The target is a PRC-barrel domain-containing protein from Halobacteriales.

Target sequence: MARPFRSSDEGKGVVSSDGDRIGRIERVEGNEAHVKPETGLADSIRNRLGMGDDDEEMYVLDHSEVATIGDDEVHLQR

Starting nanobody, numbered sequentially along the chain: QVQLVESGGGLVQAGGSLRLSCAASGITFTNYNMGWYRQAPGKERELVAGISSGGDRTYYADSVKGRFTISRDNAKNTVYLQMNSLKPEDTAVYYCAADHVKRILREYWGQGTQVTVSS

The two are predicted to dock like this:
């Protein structure tokens, strides 16, 4: 189980288990990280609908989805 | 327990129509974008149509534009795919999927319903 989020994790990339970069952590609040989405998402419903085009749009990452927290990247369990 | 249950698949002749339904339970339906994926034997799963949680945005794969229509009824927690002018190439297992509007990796899938279009 990965350690809890810390404010020092802000700025880290978020990477899927397949190695795809999903976004970047902008802010940590408790067991949640607020992630600014980045490109790269082929067939997701969200991306095809254009839901991530707003520069201010943020997504929520629950700590339970995290596999590891590295120096520059947070790796997701899937 | 979250469940997505597809229905309405079957065998149909080319040029015919089918309407797929997907009933959702165990989620707050209005927090989810909904979509239909399909997978034919030997091929990768592909997103065919999607609809936003409020119903105000839709997506269609190029291969189905003008023939398929996605809709949702938030009072019934149900998403639909109206498939018209069906072609043998539309033959696949069709899967309903729910994708949370705000949370990463909060998604659910149905078991799939077979659609077979004969020539």
């Amino acid at each position: 189980m990965a350690r809890p989020f810390r404010s020092s994790d802000e700025g880290k990339g978020v990477v899927s288990s397949d190695g795809d970069r999903i976004g970047r952590i902008e802010r940590v609040e408790g067991n949640e990280a607020h992630v600014k989405p980045e490109t790269g998402l082929a067939d997701s419903i969200r991306n095809r609908l254009g839901m991530g085009d707003d520069d201010e749009e943020m997504y929520v990452l629950d700590h339970s989805e995290v596999a590891t927290i590295g120096d520059d990247e947070v790796h997701l369990q899937r | 327990q979250v469940q997505l249950v597809e229905s309405g698949g079957g065998l149909v002749q080319a040029g015919g129509s089918l309407r797929l339904s997907c009933a959702a339970s165990g989620i707050t339906f209005t927090n989810y974008n909904m979509g239909w994926y399909r997978q034919a034997p030997g091929k990768e799963r592909e997103l065919v149509a999607g609809i936003s949680s409020g119903g105000d945005r839709t997506y269609y794969a190029d291969s189905v534009k003008g023939r398929f229509t996605i809709s949702r009824d938030n009072a019934k927690n149900t998403v639909y795919l109206q498939m018209n002018s069906l072609k043998p190439e539309d033959t696949a297992v069709y899967y309903c999927a729910a994708d949370h509007v705000k949370r990463i990796l909060r998604e659910y899938w149905g078991q799939g319903t077979q659609v077979t279009v004969s020539s």

All structures and effects described here were predicted by computer and assessed at the modelled interface, not measured.

## Candidate 1: N33→F + G35→M

N33→F + G35→M, both in CDR1, left predicted affinity about level with the starting design, the first reference. N33 had rested against target L49, and the larger phenylalanine also reached target R46 and M51. Methionine at 35 only grazed target I45, as glycine had, while binder Y37 lost its packing there. Gains and losses may have cancelled, and the reference stayed as it was.

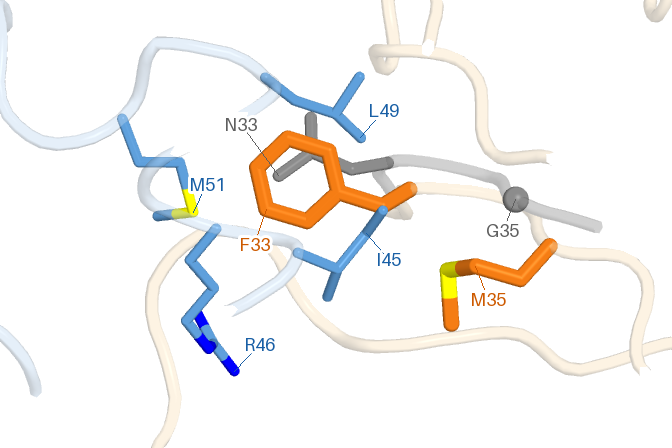
N33→F + G35→M near target I45, R46, L49 and M51, with old side chains in gray, new ones in orange and target residues in blue. Here and below, any dashes link polar atoms that lie close in one sampled model; only those that persist from model to model count as bonds in the text.

## Candidate 2: N33→D + I104→T

N33→D + I104→T was predicted to weaken binding. In CDR3, I104 had nestled against the target's strand residues V35, Y59 and L61. The variant could not be placed reliably, so its contacts were unknown. Either a charge beside target L49 or a smaller, polar residue at 104 could have been a poor match for these hydrophobic surfaces.

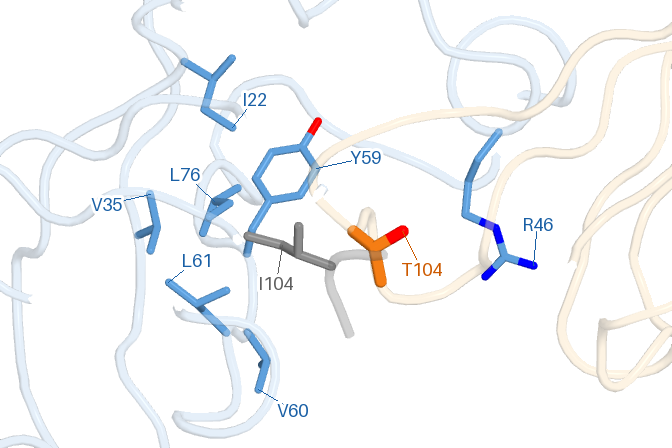
I104→T among target I22, V35, Y59, V60 and L61.

## Candidate 3: L105→G

L105→G, in CDR3, was computed to be favorable. Leucine had leaned on target E65, L76 and R78, with its backbone hydrogen-bonded to R78. Glycine only brushed E65 and R78, so the contacts did not explain the gain. Its flexibility may have let the loop settle with less strain. This candidate became the reference.

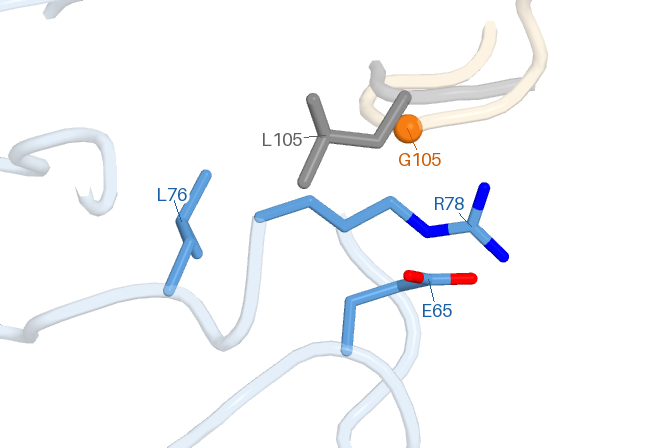
L105→G beside target E65, L76 and R78.

## Candidate 4: R103→K

With R103→K in CDR3, predicted affinity was lower. Arginine had formed a salt bridge with target E32 and lain against V60. Lysine kept the charge but lost the bridge, only skimming target R46 and V60. Arginine's longer reach and broad charged tip probably mattered here.

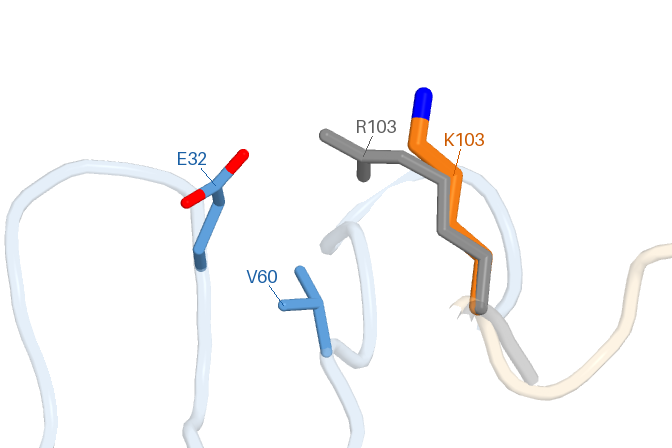
R103→K with target E32 and V60.

## Candidate 5: I51→L

The CDR2 edit I51→L was predicted to be harmless, though no improvement. Both side chains made only glancing contact with target L49, so exchanging two similar hydrophobic residues presumably changed little at the interface. The reference kept I51.

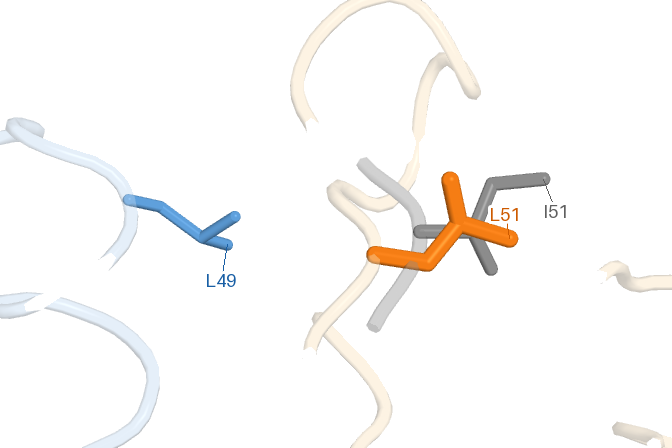
I51→L near target L49.

## Candidate 6: K102→Q

K102→Q was predicted to be very harmful. This CDR3 lysine had made a backbone-to-backbone hydrogen bond with target V60, and the variant had no dependable bound model. Glutamine could in principle make the same bond, so that contact did not account for the loss. Lysine's charge or length may have been important.

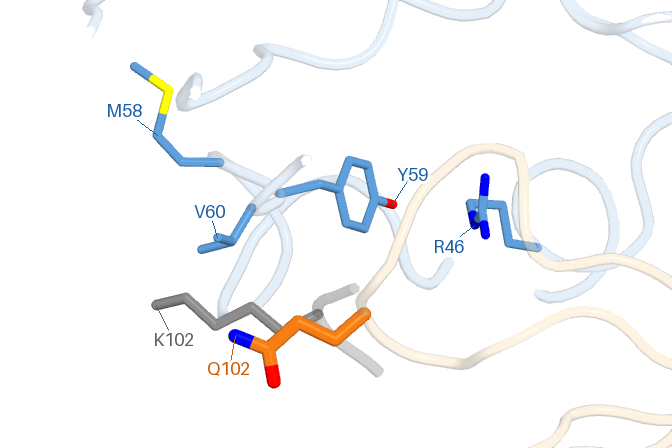
K102→Q alongside target R46, M58, Y59 and V60.

## Candidate 7: G50→R + R103→N

Predicted affinity was far lower for G50→R + R103→N, whose position on the target was uncertain. Binder G50, in CDR2, had just reached target L49, and a bulky arginine there may have crowded the interface. Asparagine at 103 could not have kept the salt bridge to target E32. The two effects could not be separated.

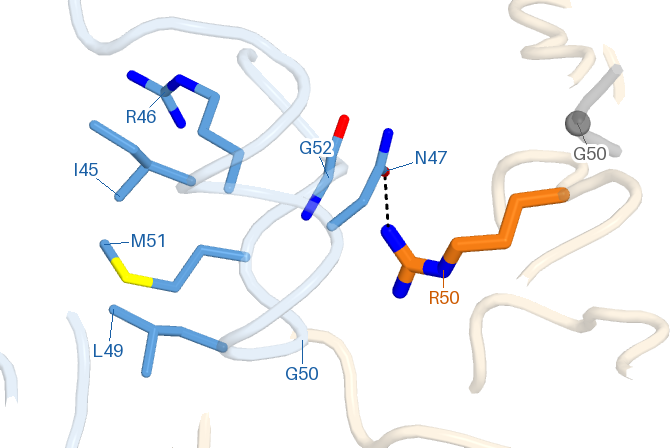
Binder G50→R facing the target stretch from I45 to G52.

## Candidate 8: I51→K + R103→G

I51→K + R103→G was computed to be strongly unfavorable, and no trustworthy complex emerged. Glycine removed the side chain that had engaged target E32 and V60. I51 had hardly met target L49, but this position usually points into a nanobody's core, where a charge would be costly. Either edit could have contributed.

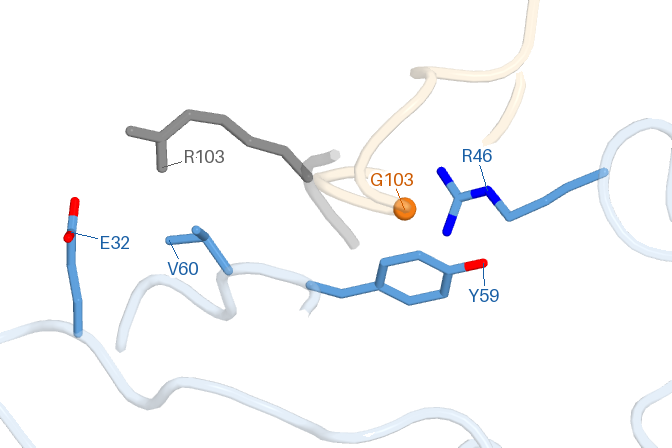
R103→G laid onto the reference's pose, with target E32, R46, Y59 and V60.

## Candidate 9: H100→L

H100→L, in CDR3, was predicted to weaken binding greatly. The backbone of H100 had hydrogen-bonded to R46 on a target helix, whereas the leucine variant could not be positioned with confidence. A backbone contact alone did not explain such sensitivity to the side chain. Perhaps histidine helped shape the loop.

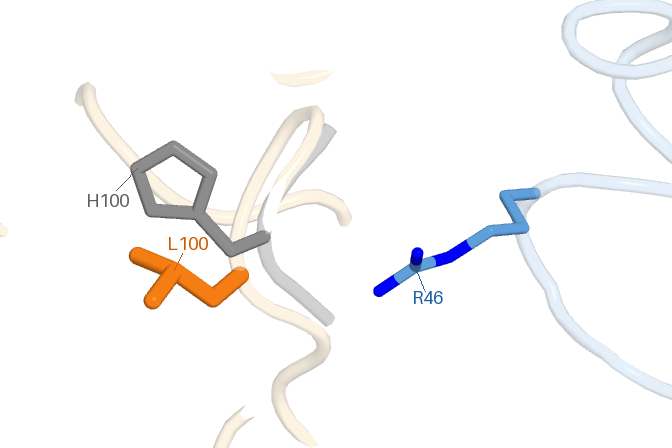
H100→L next to target R46.

## Candidate 10: R57→F + K102→V

The pair R57→F + K102→V was predicted to be severely harmful. In the reference, CDR2's R57 hydrogen-bonded to the backbone of target G50, and K102 paired its backbone with that of target V60. The new arrangement was too uncertain to read. Phenylalanine's side chain cannot donate a hydrogen bond, but replacing K102 had already been costly alone, so the role of R57 stayed unresolved.

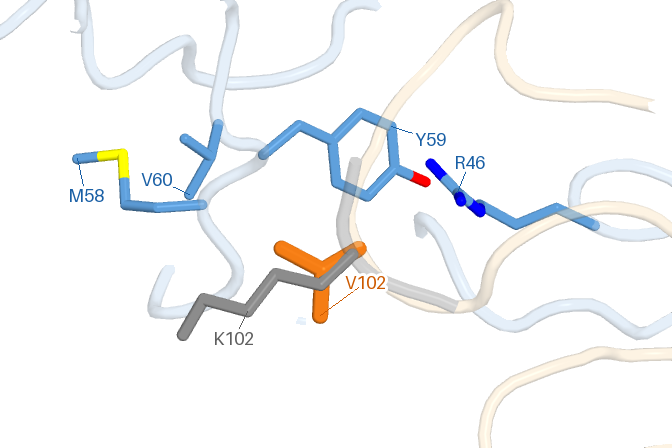
K102→V superimposed on the reference's pose, near target R46, M58, Y59 and V60.

## Candidate 11: H100→A

H100→A was computed to be unfavorable, though less so than leucine. Alanine preserved the backbone hydrogen bond to target R46, leaving no lost contact to blame. Together, the two replacements suggested that histidine supplied something neither aliphatic side chain could, possibly support for the shape of CDR3.

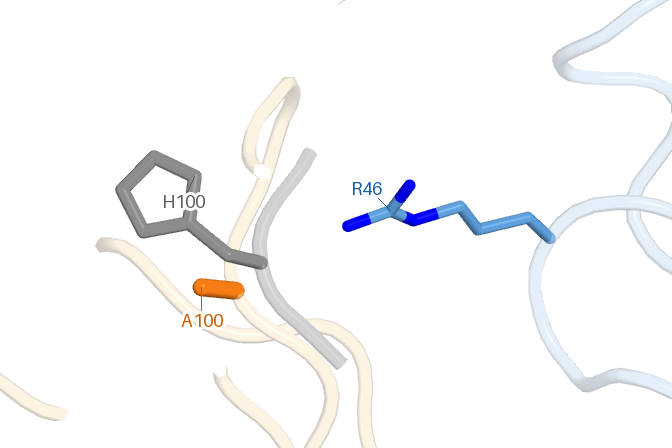
H100→A beside target R46.

## Candidate 12: Y59→R + R106→K

Y59→R + R106→K made no clear difference to predicted affinity. Binder Y59, in CDR2, had lain against target R48, while arginine sat against the target's loop residues G50 and M51. In CDR3, position 106 lost its faint contact with target E65.

The nanobody also shifted. Its framework residues Y37 and L47 left target I45, and Y37 took up contacts with target R48 and L49. This looked like an even trade, and neither edit was kept.

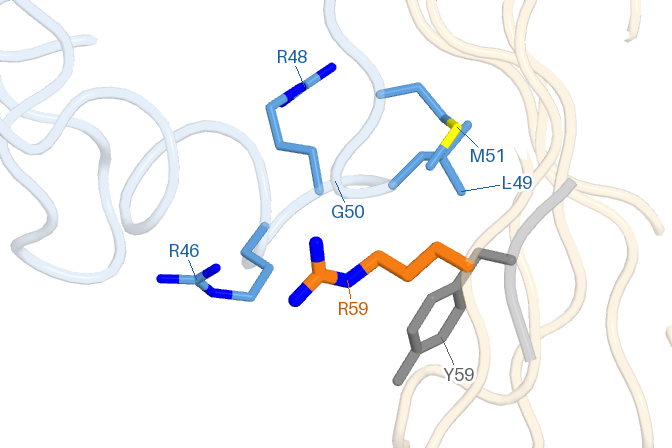
Binder Y59→R with target R46, R48, L49, G50 and M51.

## Candidate 13: N33→K + G50→A

N33→K + G50→A was predicted to strengthen binding greatly. Previously, N33 had rested on target L49 and binder G50 had scarcely reached it. Now both positions pressed against I45 and L49 on the target helix, and binder Y37 added contact with target S44.

Lysine's long hydrocarbon stem can cover hydrophobic residues while its charge stays in water, and alanine's methyl group can fill a small gap. Closer packing was a plausible cause, although neither edit was tested alone. Both joined G105 in the new reference.

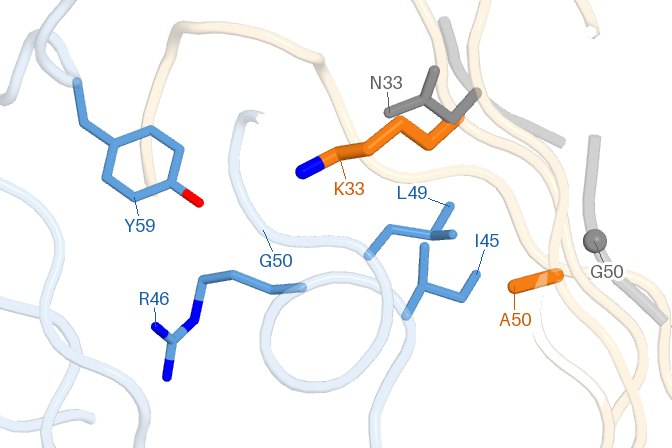
Binder N33→K + G50→A near target I45, R46, L49, G50 and Y59.

## Candidate 14: I104→P

Predicted affinity was much lower after I104→P. Isoleucine had fitted against target I22, V35, Y59 and L61 while sharing a backbone hydrogen bond with V60. Proline retained much of the packing and reached target L76 and R78, but lost V35 and the bond to V60. Next door, binder R103 switched its salt bridge from target E32 to E65.

Proline has no backbone amide hydrogen and constrains the chain, so it likely disrupted the pairing of CDR3 with the target strand. New contacts elsewhere did not compensate.

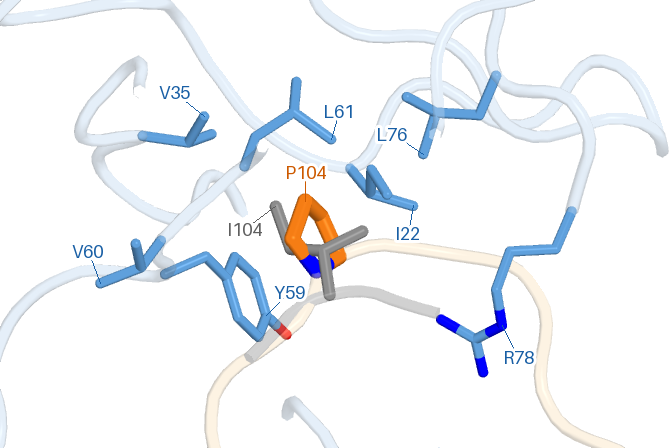
I104→P among target I22, V35, Y59, V60, L61, L76 and R78.

## Candidate 15: I51→V + Y59→R

I51→V + Y59→R was computed to be highly unfavorable. Position 51 remained peripheral, grazing target M51 instead of L49. Arginine at 59 again gave up target R48 for G50 and M51, and again the nanobody moved. Binder K33 lost target I45, while Y37 traded contacts at target S44 and I45 for R48 and L49.

Y59→R was common to both shifted candidates, making it the likelier cause of the movement. The shift may have cost more here because it disturbed a better fit around target I45, though an effect of valine could not be excluded.

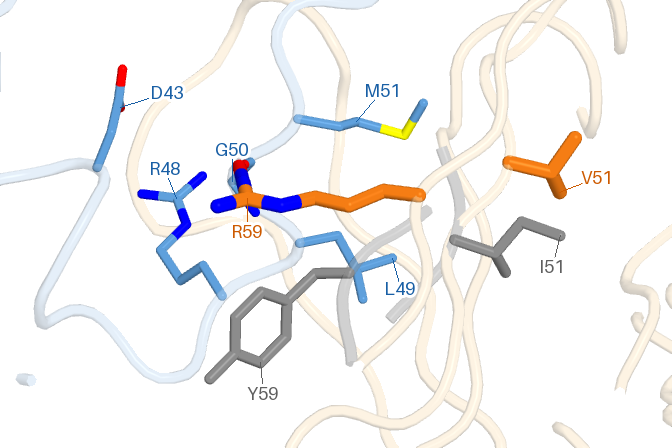
Binder I51→V + Y59→R with target D43, R48, L49, G50 and M51.

## Candidate 16: K33→L + G105→N

K33→L + G105→N was predicted to weaken binding sharply. Leucine still covered target I45 and L49 and added R46 and M51. In this reference, the backbone of G105 hydrogen-bonded to target R78, but asparagine only skimmed L76 and R78. Binder Y37 and L47 also lost contact with target S44. Leucine may have nudged the framework away, or asparagine may have restricted CDR3. Neither edit was kept.

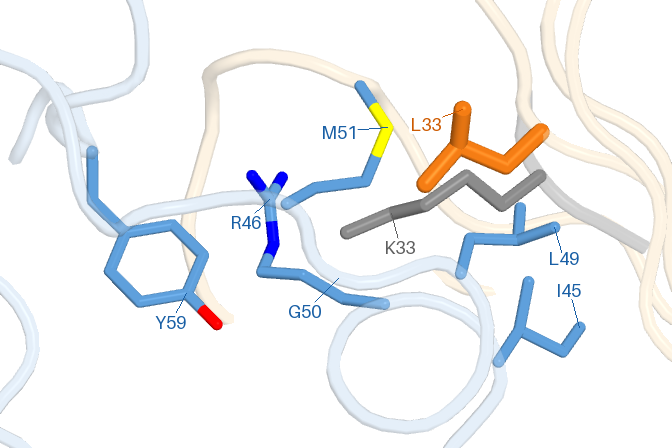
K33→L near target I45, R46, L49 and M51.

## The final design and what the predictions favor

The best design was candidate 13, carrying N33→K + G50→A + L105→G. Its predicted affinity was far higher than the starting design's, and its interface was modelled with moderate confidence.

Final sequence: QVQLVESGGGLVQAGGSLRLSCAASGITFTNYKMGWYRQAPGKERELVAAISSGGDRTYYADSVKGRFTISRDNAKNTVYLQMNSLKPEDTAVYYCAADHVKRIGREYWGQGTQVTVSS

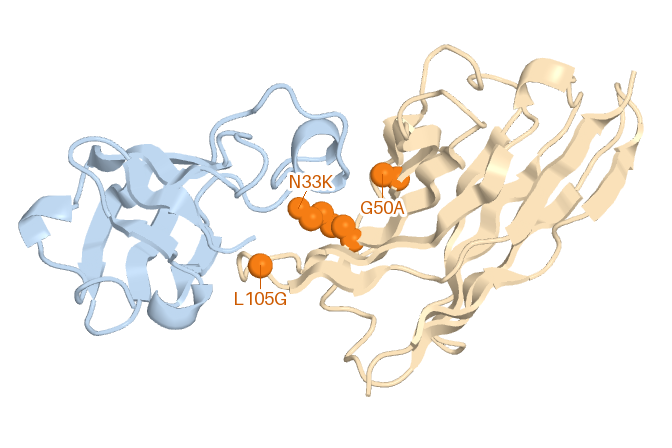
The whole final complex, with the target in pale blue, the binder in pale orange and the side chains changed from the start as orange spheres.

The predictions favored a binder that held two parts of this target. Along the target's strands, binder K102 and I104 made backbone bonds to V60, with I104 also filling the hydrophobic patch of I22, V35, Y59 and L61. Binder K102 and R103 formed salt bridges with target E57 and E32, respectively. The preferred CDR3 had histidine at 100, lysine at 102, arginine at 103, a hydrophobic residue with a free backbone amide at 104, and glycine at 105.

At the target helix, the predictions favored covering I45 and L49 with lysine at 33 and a small alanine at 50, a combination tested only as a pair. Binder Y37, L47 and D99 added packing around target I45, while binder Y59 rested on R48 and R57 bonded to the backbone of L49.

They argued against proline at 104 and against replacing H100, K102 or R103, even with a swap as mild as arginine to lysine. Evidence from paired edits also advised caution with an acidic residue at 33, bulk at 50, a polar residue at 104 and arginine at 59. Extra contacts alone were a poor guide, and the favored design added packing on the helix while keeping CDR3 paired with the target strand.